The target is dimethylsulfoniopropionate lyase from Alphaproteobacteria.

Target sequence: MEMSEATGWSGARAARGFSVDAASLPLEGGVDPDFGTVRWRTLVSSDRTPSEALTLGLAEFAPRGTLLPHRHGPAEFYLGLDGAGIVTIDGVPHPIGPGIAVFIPSEAEHGVVAGAEGLRFAYGFPTARFAEVDYRFSQAG

Starting minibinder sequence: SNNRKYKHTEEEKKLAKKRFLELMKYIKDVYNGYDFTESQKEQLRELAALVRDDYRAFKKGKVSLKTFLEFLQLIKRGTDNLVAQQ

Every structure and every effect on binding described here is a computational prediction, not a measurement.

## Position 57

What happens on mutating the binder's alanine 57, which only grazes the target's Ala116, to tyrosine?

Predicted affinity is far lower than for the parent, meaning the best design so far, here the starting sequence. The binder can no longer be placed reliably on the target, perhaps because the ring lacks room.

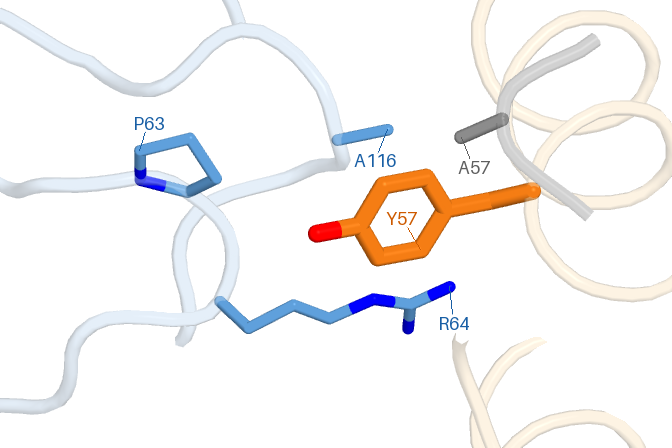
Alanine 57 (gray) to tyrosine (orange), with the target's Pro63, Arg64 and Ala116 in blue. Each close-up shows one of several predicted models, with close polar atoms joined by dashes; only those that persist from model to model count as bonds in the text.

## Position 46

Glu46, in the binder's second helix, lies against the target's Pro95 and Ile100. What does mutating glutamate 46 to arginine do?

Predicted affinity is about the same, so the parent stays. Arg46 keeps only the Pro95 contact. Changes elsewhere may cancel out: the binder's Lys62 gains a salt bridge to the target's Glu117, for example, while its Leu50 leaves the target's Ala84 and Gly85.

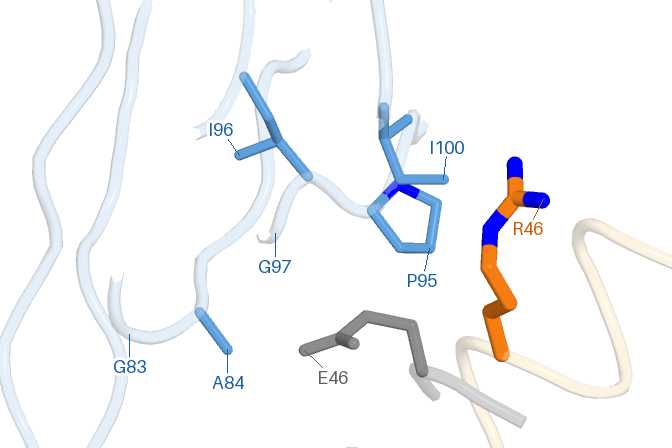
Glutamate 46 to arginine, with the target's Ala84, Pro95 and Ile100.

## Position 63

The binder's loop residue Val63 rests against the target's Arg64. How does valine 63 to leucine fare?

It is predicted to diminish binding greatly, leaving no dependable binding position. Both residues are hydrophobic, so leucine's extra length or different branching is the likely problem.

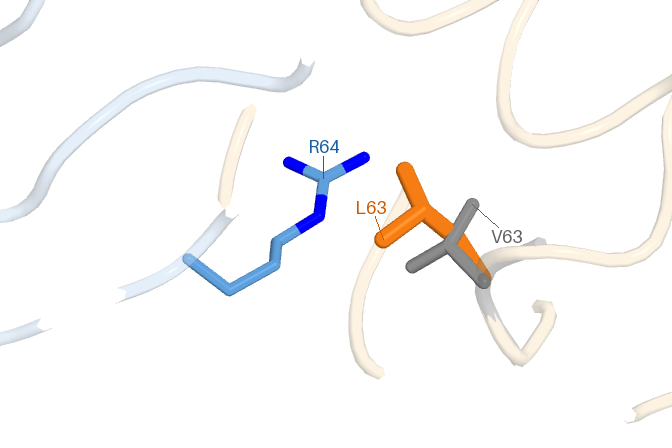
Valine 63 to leucine, overlaid on the parent's pose beside the target's Arg64.

## Positions 47 and 71

The binder's Leu47 touches the target's Pro95, and its third-helix Phe71 meets the target's Ile86, Val113 and Gly115. What follows from combining leucine 47 to glutamine with phenylalanine 71 to glutamate?

The modelled interaction gets much weaker, and no trustworthy complex emerges. Polar groups probably suit these nonpolar surfaces poorly, though the two mutations' effects cannot be separated.

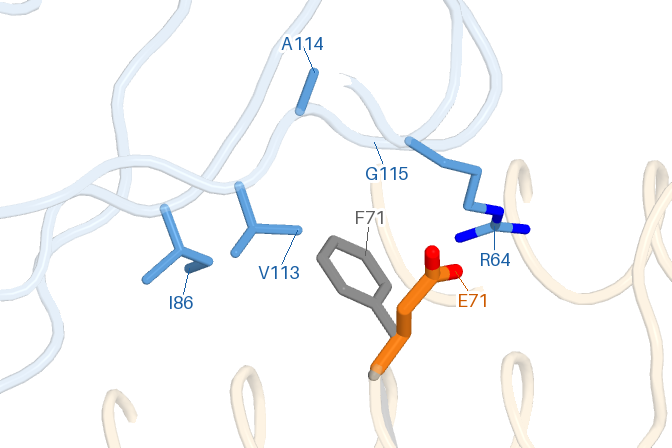
Phenylalanine 71 to glutamate, overlaid on the parent's pose with the target's Ile86, Val113 and Gly115.

## Positions 42 and 81

The binder's Glu42, in the second helix, contacts the target's Ile100, and its Asn81, in the third, contacts the target's Val92. What if a design pairs glutamate 42 to lysine with asparagine 81 to glutamine?

The pair is predicted to boost binding, and this design becomes the parent. Both contacts persist, and Lys42 adds a hydrogen bond to the backbone of the target's Pro98. Lysine can donate such a bond where glutamate cannot, which may help, but neither mutation can be credited alone.

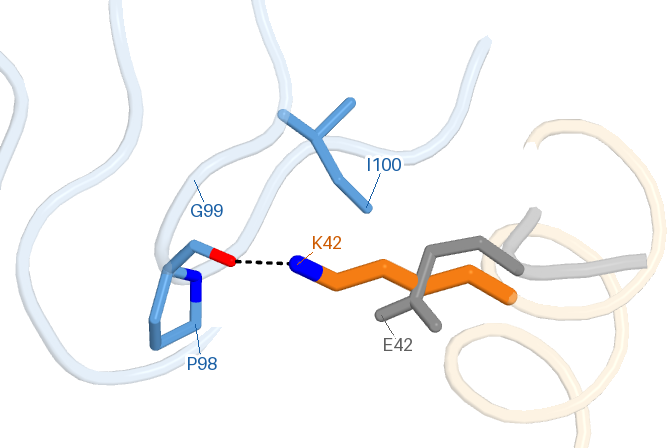
Glutamate 42 to lysine, with the target's Pro98, Gly99 and Ile100.

## Position 77

Arg77, in the binder's third helix, hydrogen-bonds to the target's Gly91 backbone and leans on its Pro93. What is the effect of arginine 77 to serine?

It is computed to be strongly unfavorable. Ser77 just brushes Pro93 and seems too short to make the hydrogen bond. The binder's Glu46 also loses a contact with the target's Ala84.

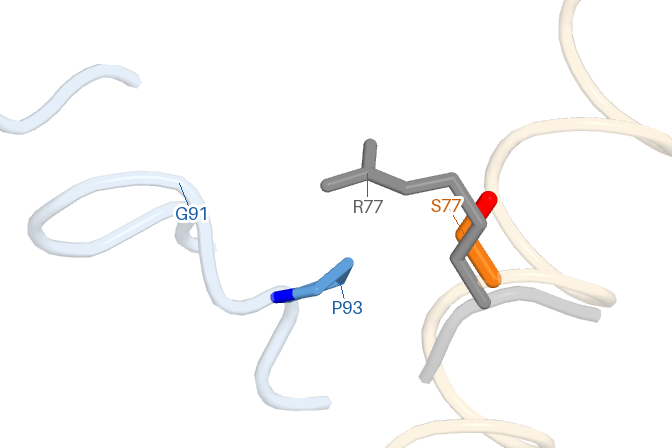
Arginine 77 to serine, with the target's Gly91 and Pro93.

## Positions 63 and 71

The binder's Val63 adjoins the target's Arg64, and its Phe71 covers the target's Ile86, Val113 and Gly115. How do valine 63 to isoleucine and phenylalanine 71 to tryptophan fare together?

They are expected to reduce affinity sharply, and the binder's placement becomes uncertain. Both add bulk, which suggests crowding, but either could be responsible.

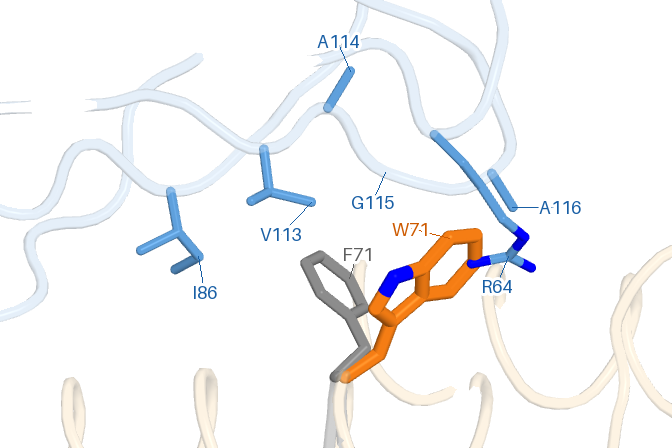
Phenylalanine 71 to tryptophan, overlaid on the parent's pose with the target's Arg64, Ile86 and Val113.

## Position 81

The binder's Gln81 sits against the target's Val92. What comes of glutamine 81 to methionine?

Predicted affinity is much lower, with no reliable arrangement of the two proteins. A nonpolar side chain would seem to suit a valine neighbor, so the contacts do not explain this result.

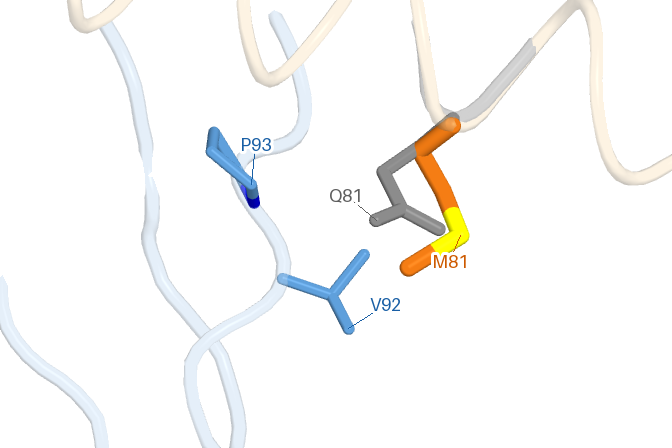
Glutamine 81 to methionine, overlaid on the parent's pose with the target's Val92 and Pro93.

## Position 47

Where the binder's second helix meets the target's Pro95, what does leucine 47 to glutamate do?

The mutation is predicted to diminish binding severely, and no convincing complex forms. Burying a charge against the proline ring is probably costly. The earlier design containing Gln47 is also consistent with a need for a hydrophobic residue here.

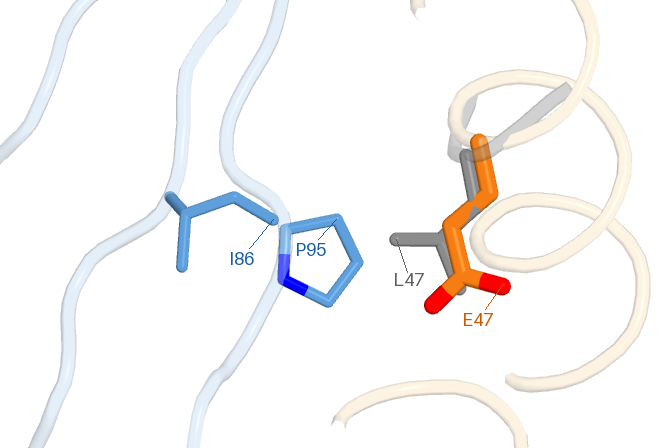
Leucine 47 to glutamate, overlaid on the parent's pose with the target's Ile86 and Pro95.

## Position 53

Asp53, in the binder's second helix, touches the target's Glu117, which is also negative. What about aspartate 53 to glutamate?

The modelled interaction gets weaker, so the parent stays. Glu53 still touches Glu117, although the like charges are no longer as close. These contacts offer no clear reason for the decline.

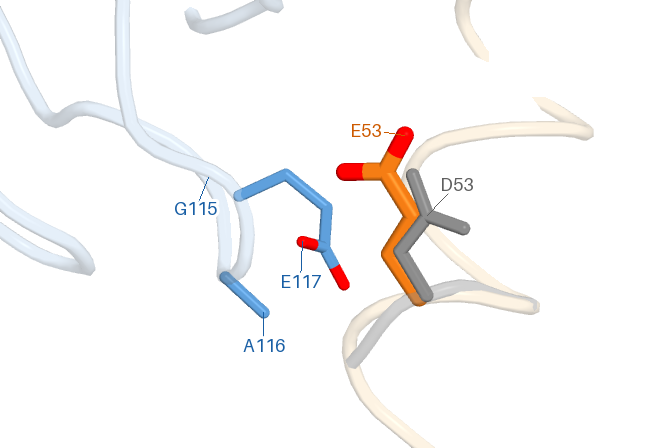
Aspartate 53 to glutamate, with the target's Gly115, Ala116 and Glu117.

## Position 67

In the parent's third helix, Thr67 makes only glancing contact with the target's Arg64. How does threonine 67 to glycine turn out?

It is expected to enhance affinity and is carried forward. The Gly67 backbone hydrogen-bonds to Arg64, probably because removing the side chain lets the arginine approach. The binder's Phe71 trades the target's Ile86 and Gly115 for Arg64, while the binder's Ile75 picks up Ile86 and its Val63 leaves Arg64.

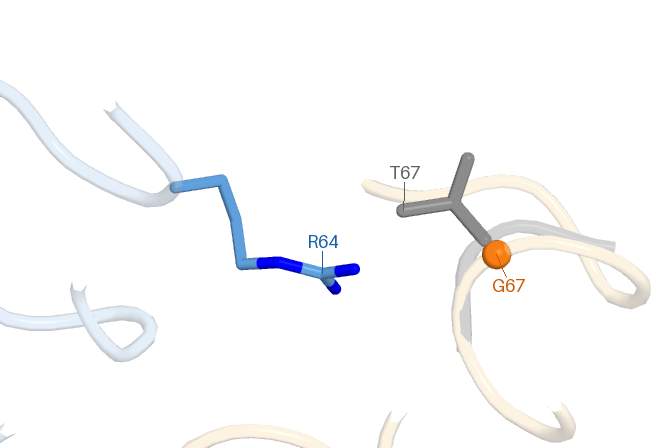
Threonine 67 to glycine, with the target's Arg64.

## Position 78

Gly78, in the binder's third helix, scarcely reaches the target's Pro93. What results from glycine 78 to leucine?

The change is computed to be highly unfavorable, and the binder finds no well-defined position. The helix may pass too close to the target to fit a large side chain.

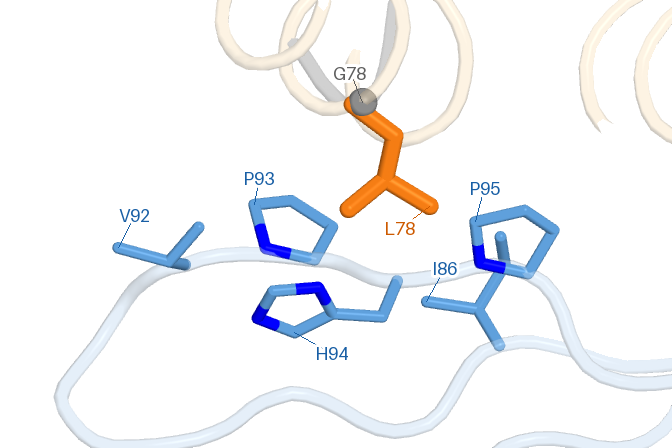
Glycine 78 to leucine, overlaid on the parent's pose with the target's Ile86, Pro93 and Pro95.

## Position 54

Asp54, in the binder's second helix, forms a salt bridge with the target's Arg64. What happens with aspartate 54 to lysine?

Predicted affinity is far lower, and the complex cannot be modelled with confidence. Reversing the charge probably turns attraction to Arg64 into repulsion.

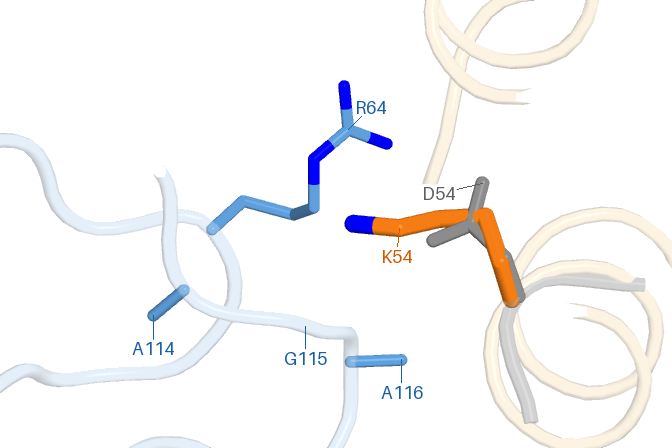
Aspartate 54 to lysine, overlaid on the parent's pose with the target's Arg64 and Ala116.

## Position 54 again

And what if the same salt-bridging binder residue becomes uncharged, through aspartate 54 to serine?

This too is expected to reduce affinity greatly, again without a reliable placement. Serine brings no repulsion, so the two designs together suggest that the salt bridge itself matters.

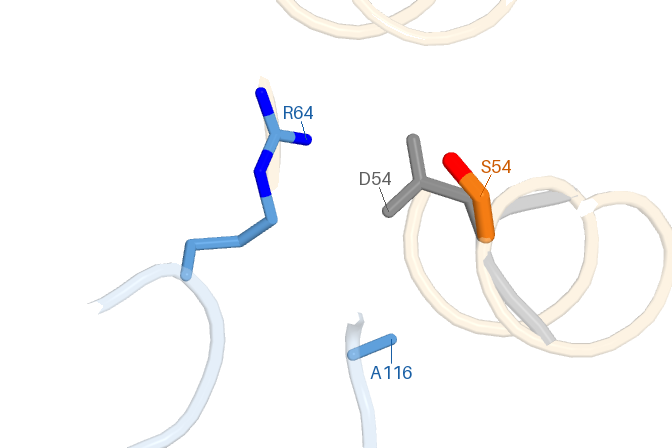
Aspartate 54 to serine, overlaid on the parent's pose with the target's Arg64 and Ala116.

## Position 43

Gln43, in the binder's second helix, rests on the target's Pro95. Where does glutamine 43 to leucine lead?

The modelled interaction gets far weaker. Leu43 still meets Pro95, but the binder shifts. Despite new contacts with the target's Gly91 and Pro93, the binder's Lys42 loses the target's Pro98 and Ile100, and its Leu50 loses the target's Ala84. Those losses probably outweigh the gains.

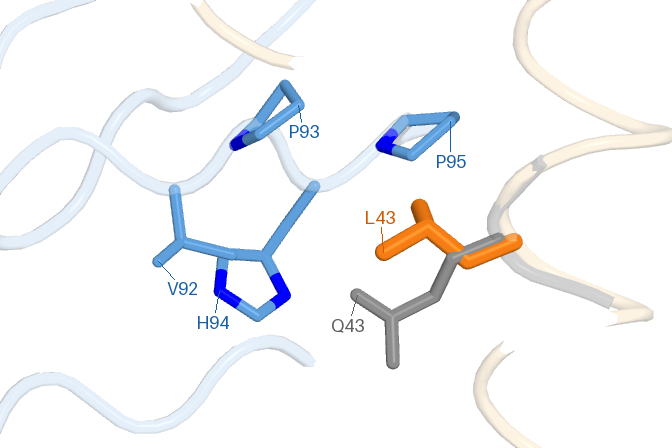
Glutamine 43 to leucine, with the parent overlaid on the new pose beside the target's Pro93 and Pro95.

## Position 46 again

The parent's Glu46 touches the target's Ala84, Pro95 and Ile100. What does glutamate 46 to valine bring?

It is predicted to boost binding, giving a new parent. Val46 touches only Pro95, so added contacts are not the explanation. A compact hydrophobic residue may suit this nonpolar patch better than either charged residue, glutamate or arginine.

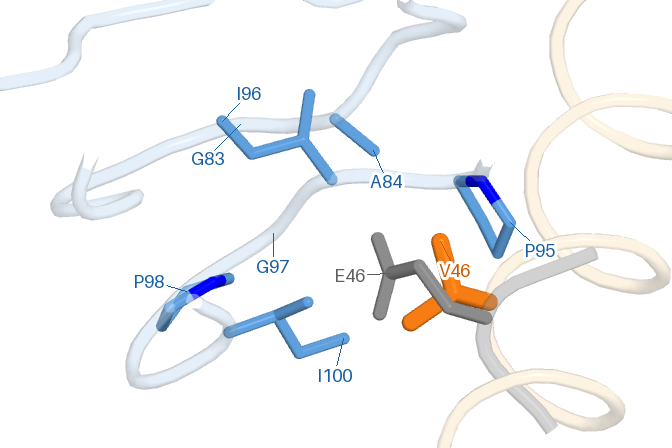
Glutamate 46 to valine, with the target's Ala84, Pro95 and Ile100.

## Position 77 again

The binder's Arg77 still hydrogen-bonds to the target's Gly91 backbone and touches its Pro93. How does arginine 77 to lysine compare?

Predicted affinity is essentially unchanged, and the parent keeps arginine. Lys77 makes both contacts, suggesting that a long, positive hydrogen-bond donor supplies what serine cannot.

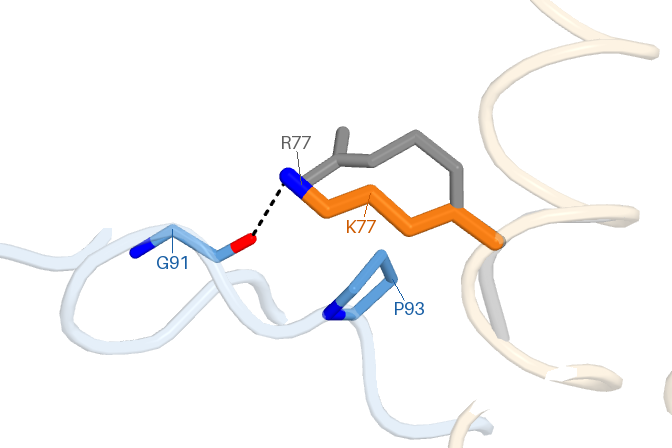
Arginine 77 to lysine, with the target's Gly91 and Pro93.

## The best design

Which design comes out on top?

It combines glutamate 42 to lysine, glutamate 46 to valine, threonine 67 to glycine and asparagine 81 to glutamine. Its predicted affinity is far higher than the starting design's, and its interface is modelled with confidence.

Final sequence: SNNRKYKHTEEEKKLAKKRFLELMKYIKDVYNGYDFTESQKKQLRVLAALVRDDYRAFKKGKVSLKGFLEFLQLIKRGTDQLVAQQ

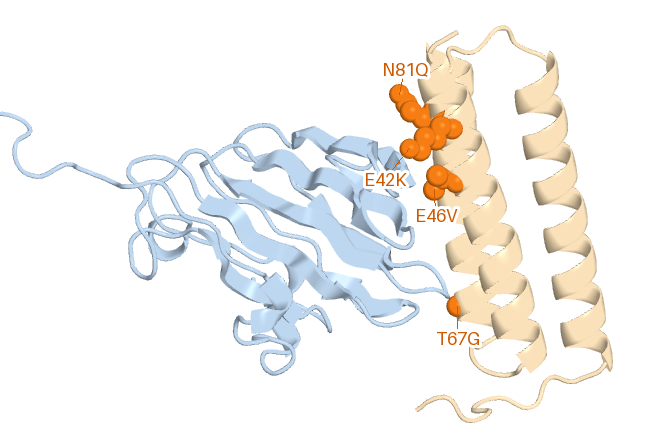
The whole final complex, with the target pale blue, the binder pale orange and the side chains that differ from the start as orange spheres.

## The target's preferences

What does this target want from a binder?

The predictions favor a hydrophobic core spread over two helices. The binder's Val46, Leu47 and Leu50 cover the target's Pro95 and its stretch from Ala84 to Ile86. The binder's Phe71 and Leu74 meet the target's Arg64, Ile86, Pro93 and Val113.

Around that core, they favor specific polar contacts. The target's Arg64 takes a salt bridge from an aspartate at binder position 54 and a backbone hydrogen bond with a glycine at 67. Arginine or lysine at binder position 77 reaches the target's Gly91 backbone. The binder's Lys42 bonds to the target's Pro98 backbone, though its predicted benefit is seen only alongside the binder's Gln81.

The predictions argue against removing the binder's negative charge at 54, putting one at 47, lengthening Asp53, placing a short side chain at 77, or adding bulk at 57, 63 or 78. Both replacements of Phe71 fare badly too, though each comes with a second mutation. Nor does a nonpolar target residue always call for a nonpolar partner: glutamine is favored over leucine at binder position 43 and over methionine at 81.